# Mutating a minibinder against a plant HIT domain protein

A lone tyrosine marks this binding site. It sits in a helix near the N-terminus of the target, a HIT domain-containing protein from flowering plants (Mesangiospermae). The site runs along that helix and across a neighbouring patch of isoleucines, prolines and serines.

Target sequence: MASRYISRLARVSSHLSPNPLMASEKEAALAAAPPSDSPTIFDKIIKKEIPSAVVFEDDKVLAFRDISPQAPTHILIIPKVKDGLSGLSKAEERHCEILGRLLYTAKLVAKQEGLEDGFRIVINDGPSGCQSVYHLHIHLLGGRQMNWPPG

The starting design is a 90-residue minibinder with three helices: GGELSVEEVRRRMRRLMRRLLRRLDDVENEDFAEYLLRNAERMFERYSRARPRFKSEEEERRYLMELLRRFMRMIENFQREVREFARRKQ

Computed backbone of the complex, before any changes:
């Protein structure tokens, strides 16, 4: 009964209450973005230390399915070496080659996924961009009509 | 229309939270359990931020129905990946 996760899930469930209290405001104040150089869960995915549904991999890039997809196709495309790329805003001119390879990989994966009618890519940056993992990643979204405007 | 009310969808979500808790307690890989938890936290935080902006109960209901689908799919993906990971380690 005494699950190590019970208090965390209770906090998550509080968002469902009829009157979600100041908890979300307090949690936002307490949940400041983590330091940009901290290890992330993507490090463990790259090292194959936790499960992931890989759909593309080469020497520089890894693409895998998002565990909580927001579309019928939702794939994350990441550089295997972080190289200071905690987010797009940290990119420097020297990163243009890897950025280009990430975008090209999105094209290849979209074709593999049968997204001939179109798709969307998203890069979230910083708290206002809703970035949650500070390792640069492209969201590839498809398999349904995408809404406009985004967000 | 003519589907579950917002409160009925919330009730289903709470039941799914109990199922998730049981699944998390069964998983030996704590890093993977943490990954799942972080994703759930983000989903529901986004819902909380969106709640004041819904123009109608119907708009909120549609959002919650989609959230329910995503949450279900996340749990299914979690179970499949745990099984696949164990198979690959053999």
């Amino acid at each position: 009964m005494a699950s190590r996760y019970i208090s965390r899930l209770a906090r998550v469930s509080s968002h469902l209450s009829p009157n979600p209290l100041m908890a979300s405001e307090k949690e936002a104040a307490l949940a400041a973005a983590p330091p940009s150089d901290s290890p992330t869960i993507f490090d463990k995915i790259i090292k194959k230390e936790i499960p992931s549904a890989v759909v593309f991999e080469d020497d520089k890039v890894l693409a895998f399915r998002d565990i909580s997809p927001q579309a019928p196709t939702h794939i994350l495309i990441i550089p295997k070496v972080k190289d200071g790329l905690s987010g797009l805003s940290k990119a420097e001119e020297r990163h243009c080659e890897i950025l280009g390879r990430l975008l090209y990989t999105a094209k290849l994966v979209a074709k593999q996924e049968g997204l001939e009618d179109g798709f969307r890519i998203v890069i979230n940056d910083g708290p206002s961009g809703c970035q949650s993992v500070y390792h640069l990643h492209i969201h590839l979204l498809g398999g349904r009509q995408m809404n406009w405007p985004p967000g | 229309g003519g589907e579950l009310s917002v409160e009925e969808v919330r009730r289903r979500m709470r039941r799914l939270m109990r199922r998730l808790l049981r699944r998390l307690d069964d998983v030996e890989n704590e890093d993977f359990a943490e990954y799942l938890l972080r994703n759930a936290e983000r989903m529901f935080e986004r819902y909380s931020r969106a709640r004041p902006r819904f123009k109608s109960e119907e708009e909120e209901r549609r959002y919650l129905m989609e959230l329910l689908r995503r949450f279900m799919r996340m749990i299914e993906n979690f179970q499949r990946e745990v099984r696949e990971f164990a198979r690959r380690k053999q």

All structures and binding outcomes here are computational estimates, and none has been measured. Each variant makes one mutation in the best design so far and is compared with it.

## 1. Phe32Trp

Does binding survive Phe32Trp intact?

Prediction: No, it weakens.

Phe32, in the binder's second helix, rests against the target's Ile50, Pro51 and Ile67. With tryptophan there, the model finds no reliable binding pose. Both side chains are aromatic, so the likely problem is fitting the larger indole ring into this hydrophobic patch.

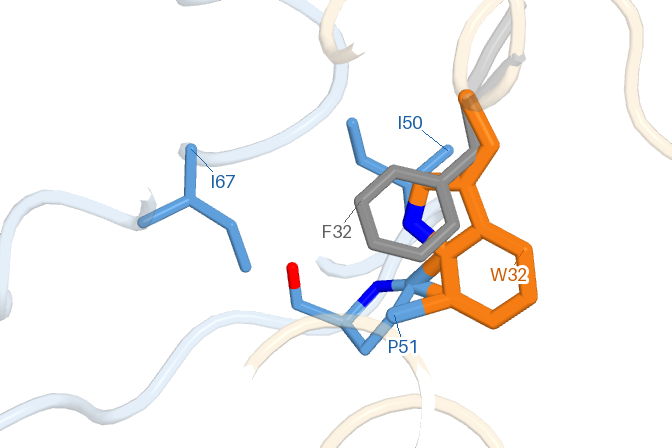
Phe32Trp beside target Ile50, Pro51 and Ile67, with the old side chain in gray, the new one in orange and target residues in blue. Here and below, any dashes link polar atoms that lie close in one sampled model; only those that persist from model to model count as bonds in the text.

## 2. Leu24Arg

In the computational model, does Leu24Arg tighten or loosen the complex?

Prediction: It loosens the complex sharply.

Leu24, in the binder's first helix, lies against the target's tyrosine, Tyr5. The arginine variant cannot be placed with confidence. A long, charged side chain probably disrupts the nonpolar cradle that binder Leu21, Leu24, Ala33 and Leu37 form around the ring.

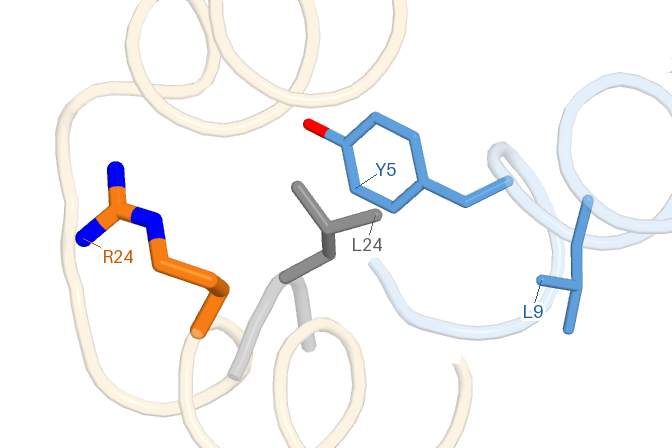
Leu24Arg near target Tyr5 and Leu9.

## 3. Phe44Pro

Does binding to the target get worse or better with Phe44Pro?

Prediction: Much worse, most likely.

From the binder's second helix, Phe44 covers Val12, His15 and Leu16 of the target. No convincing pose emerges with proline. It removes a broad ring and, lacking a backbone NH, tends to break helices, so either effect could be responsible.

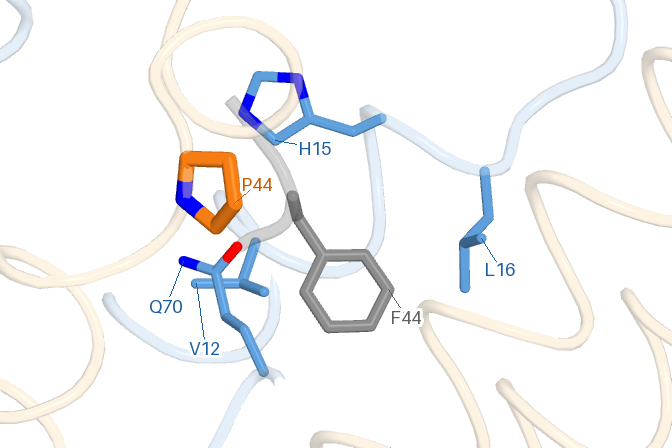
Phe44Pro laid onto the earlier design's pose, with target Val12, His15, Leu16 and Gln70.

## 4. Asp25Ala

Would Asp25Ala be preferred over the best design so far for engaging the target?

Prediction: No, the two bind about equally.

Asp25, in the binder's first helix, hydrogen-bonds to target Ser3. Alanine gives up that bond and touches target Ala2 instead. Binder Leu21 also loses touch with Ser3, and binder Arg38 comes close to the like-charged target Arg8. The bond at this edge of the site appears dispensable, but with no gain, Asp25 stays.

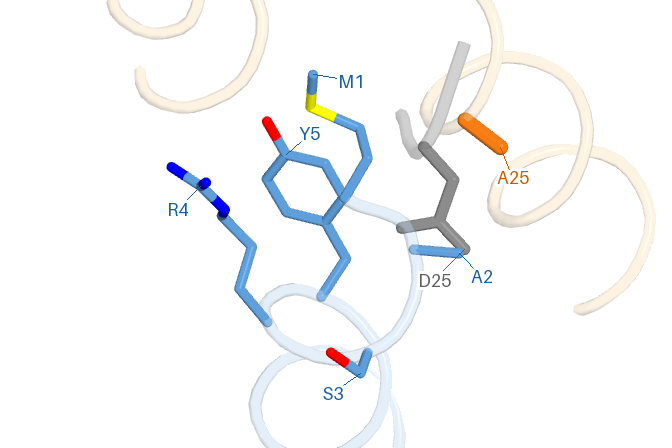
Asp25Ala beside the target's N-terminus, Met1 through Tyr5.

## 5. Tyr35Asn

Does binding come through Tyr35Asn intact?

Prediction: No, it gets weaker.

Tyr35 reaches from the binder's second helix into a cluster of target isoleucines: Ile41, Ile45, Ile50 and Ile67. Asparagine leaves the pose uncertain. A short, polar amide is presumably a poor substitute for a ring among these greasy side chains.

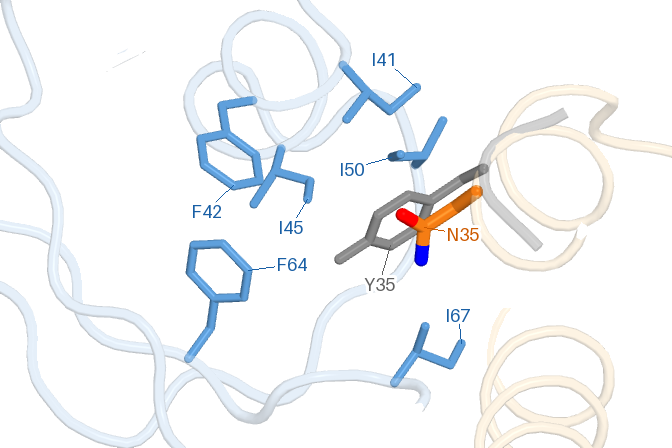
Tyr35Asn laid onto the earlier design's pose, among target Ile41, Phe42, Ile45, Ile50, Phe64 and Ile67.

## 6. Phe85Trp

Does Phe85Trp tighten or loosen the modelled complex?

Prediction: It tightens the complex.

Phe85, in the binder's third helix, touches target Ile50 and Pro51. Tryptophan keeps those contacts and extends along the same loop to Lys48 and Glu49. This position seems to have room for a larger ring, which can cover more of the loop. The variant becomes the best design so far.

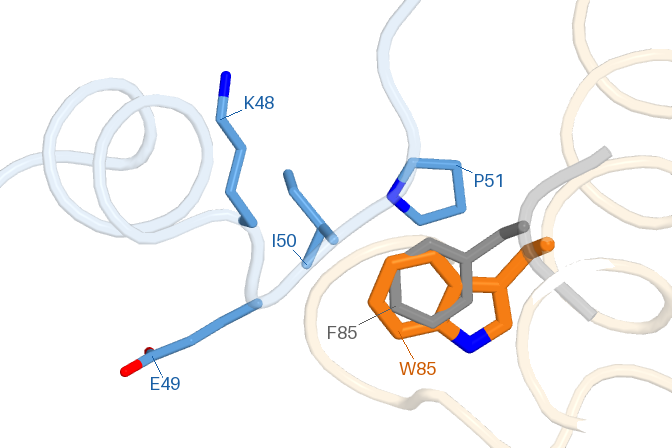
Phe85Trp against target Lys48, Glu49, Ile50 and Pro51.

## 7. Met43Leu

Is binding better or worse with Met43Leu?

Prediction: Probably worse.

In the design carrying Trp85, Met43 of the second helix leans on target Ser68. Leucine makes no consistent target contact, and binder Asn39 loses its hydrogen bond to Ser68, although binder Asp25 gains one to the backbone of target Arg4. Methionine's longer, flexible chain may reach this loop where branched leucine cannot.

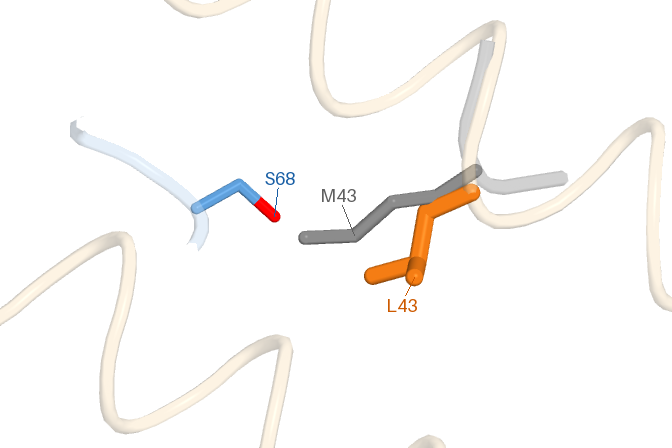
Met43Leu near target Ser68.

## 8. Tyr47Leu

Would Tyr47Leu be favored over the best design so far?

Prediction: No, the reference binds far better.

Tyr47, in the binder's second helix, only grazes target His15 and Leu16, yet the leucine variant has no trustworthy pose. Such light contacts do not explain so large a loss. The ring may help support the binder's own fold.

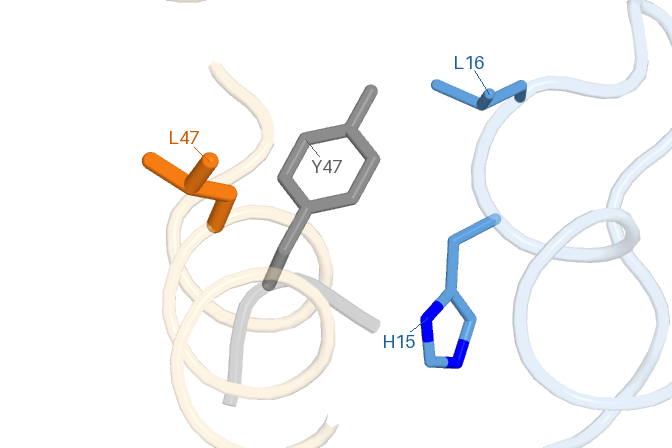
Tyr47Leu near target His15 and Leu16.

## 9. Phe32Asn

Does binding hold up under Phe32Asn?

Prediction: No, it weakens greatly.

Asparagine replaces the binder ring that covers target Ile50, Pro51 and Ile67, and the model cannot settle on a pose. Since tryptophan also does worse here, the patch seems to need both a nonpolar surface and a particular size, which phenylalanine supplies.

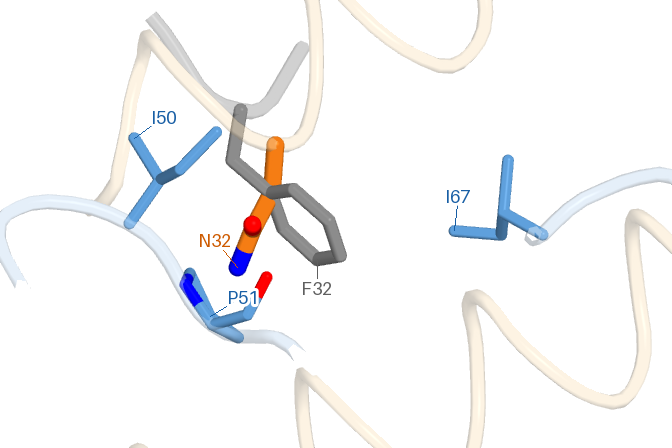
Phe32Asn laid onto the earlier design's pose, with target Ile50, Pro51 and Ile67.

## 10. Tyr35Met

In the model, does Tyr35Met make the complex tighter or looser?

Prediction: Much looser.

Methionine is hydrophobic, like target Ile41, Ile45, Ile50 and Ile67 around binder Tyr35, but it gives no dependable pose. Together with the asparagine result, this suggests that the cluster needs the bulk and flat shape of a ring as well as nonpolar character.

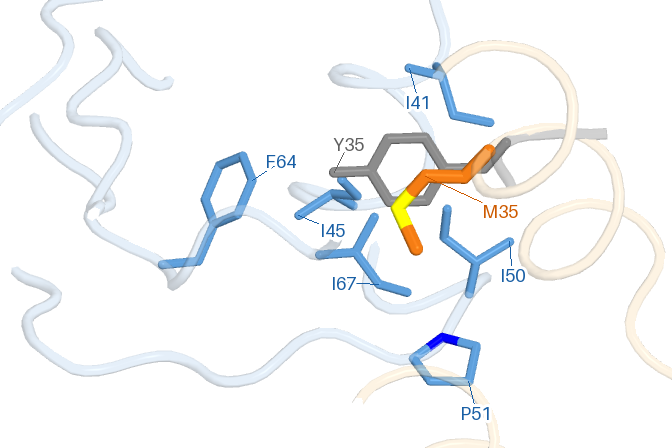
Tyr35Met laid onto the earlier design's pose, among target Ile41, Ile45, Ile50, Pro51, Phe64 and Ile67.

## 11. Glu81Leu

Does binding get worse or better with Glu81Leu?

Prediction: Much better, most likely.

Glu81, a turn away from Trp85 in the binder's third helix, touches target Ser52 and Ala53 without forming a salt bridge. Leucine keeps both contacts and adds Pro51. The gain probably comes from replacing an unpartnered charge with a side chain suited to this largely nonpolar stretch. The best design so far now carries Leu81 and Trp85.

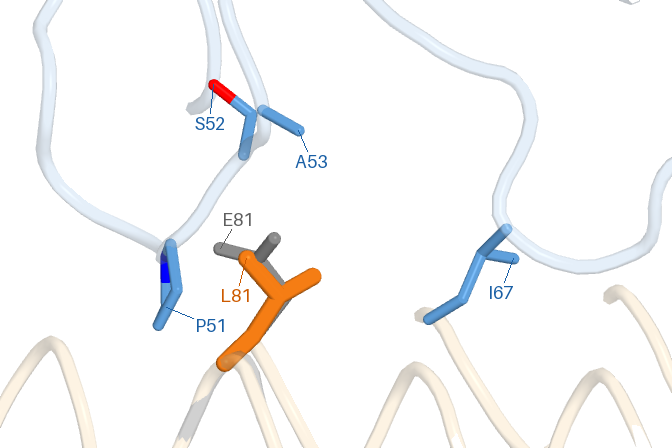
Glu81Leu with target Pro51, Ser52, Ala53 and Ile67.

## 12. Phe32Trp with Leu81 and Trp85 in place

Would Phe32Trp be preferred over the best design so far in this new background?

Prediction: No, the reference binds much more strongly.

This time there is a pose to inspect. Binder Trp32 keeps target Ile50 and Pro51 and hydrogen-bonds to the Glu49 backbone, but it loses Ile67, which binder Phe78 now touches. Binder Asn29 loses its own bond to the Glu49 backbone, and Asn39 loses its bond to target Ser68. The larger ring appears to gain one interaction by unsettling its neighbours.

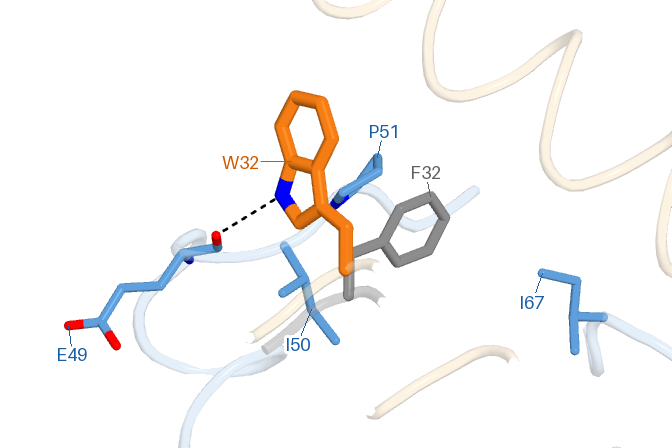
Phe32Trp with target Glu49, Ile50, Pro51 and Ile67.

## 13. Arg10Leu

Does binding survive Arg10Leu?

Prediction: Yes, essentially unchanged.

Arg10, in the binder's first helix, touches target Leu16, and so does leucine, suggesting that the contact needs no charge. Elsewhere, binder Met17 reaches target Leu9 and binder Glu41 pairs with target Arg11. Binder Ser48 loses its hydrogen bond to target His15, and binder Arg51 leaves target Pro20. With no net benefit, Arg10 stays.

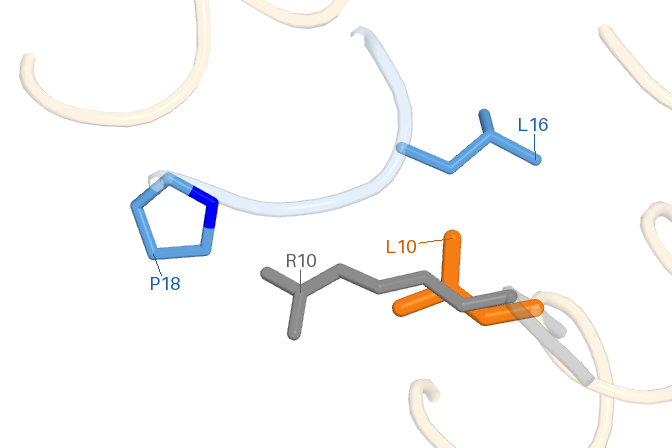
Arg10Leu near target Leu16 and Pro18.

## 14. Met17Leu

Does Met17Leu tighten or loosen the computed complex?

Prediction: Neither, it stays about the same.

Met17, in the binder's first helix, meets target Val12. Leucine adds Leu9 and Ser13, while binder Arg14 settles against target Leu16. Either hydrophobic side chain seems to serve, and extra contacts need not mean stronger predicted binding. Met17 is retained.

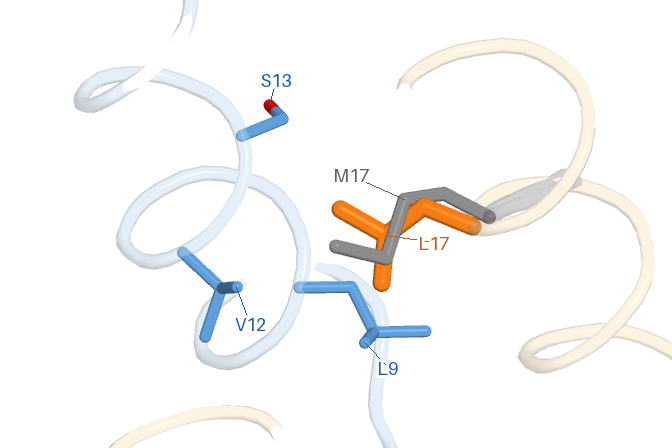
Met17Leu with target Leu9, Val12 and Ser13.

## 15. Ala33Lys

Is binding worse or better with Ala33Lys?

Prediction: Most likely neither.

Ala33, in the binder's second helix, touches target Tyr5, as does lysine. Binder Glu30 gains a hydrogen bond to Tyr5, while the backbone of binder Val27 loses one to target Arg4. Unlike arginine at position 24, this charge is tolerated, perhaps because it can point into solvent. Ala33 is kept.

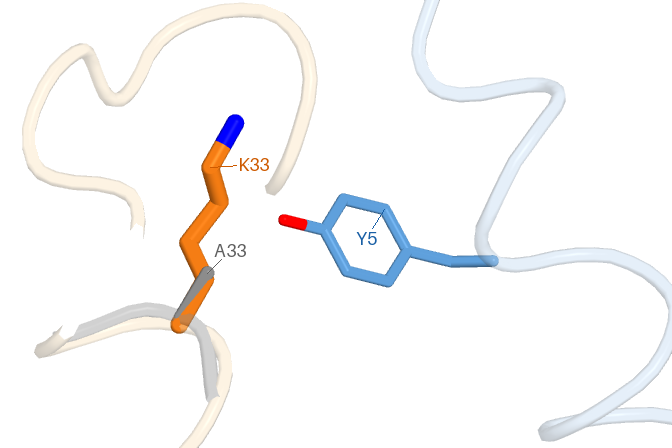
Ala33Lys beside target Tyr5.

## 16. Ser48Gly

Would Ser48Gly be chosen over the best design so far?

Prediction: No, the reference binds far better.

Ser48, in the binder's second helix, hydrogen-bonds to target His15, which glycine merely brushes. Binder Phe44 loses His15 too, Arg51 leaves target Pro20, and Asn39 loses its bond to target Ser68. New contacts from binder Arg14, Met17 and Tyr47 do not compensate. The Ser48 bond also vanishes in Arg10Leu at no net cost, so glycine's tendency to destabilize helices may matter more than that bond alone.

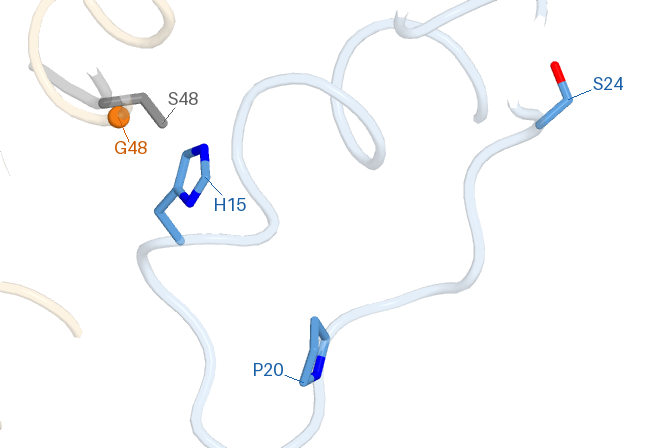
Ser48Gly with target His15, Pro20 and Ser24.

## What this target wants

The best design overall carries Glu81Leu and Phe85Trp. It is predicted to bind far better than the starting design, and its interface is modelled with confidence.

Final sequence: GGELSVEEVRRRMRRLMRRLLRRLDDVENEDFAEYLLRNAERMFERYSRARPRFKSEEEERRYLMELLRRFMRMIENFQRLVREWARRKQ

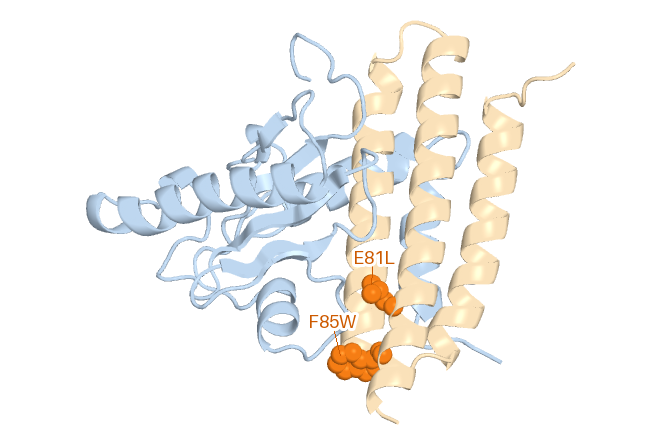
The final complex, with the target in pale blue, the binder in pale orange and the mutated Leu81 and Trp85 side chains as orange spheres.

On the target's isoleucine-rich patch, the predictions favor closely fitted aromatic rings: binder Phe32 against Ile50, Pro51 and Ile67, and Tyr35 in the isoleucine cluster. The binder's third helix does best with generous hydrophobic cover, placing Leu81 on target Pro51 through Ala53 and Trp85 on Glu49 through Pro51. Beside target Ser68, methionine is favored over leucine at binder position 43.

Along the target's N-terminal helix, they favor binder Leu24 against Tyr5 and an intact second helix presenting Phe44, Tyr47 and Ser48 around His15 and Leu16. Binder positions 10, 17, 25 and 33 each tolerate the substitution tried, without a gain.

The changes that the predictions argue against are a charge at binder position 24 or 81, a larger ring or small polar side chain at 32, loss of the ring at 35 or 47, and proline at 44 or glycine at 48.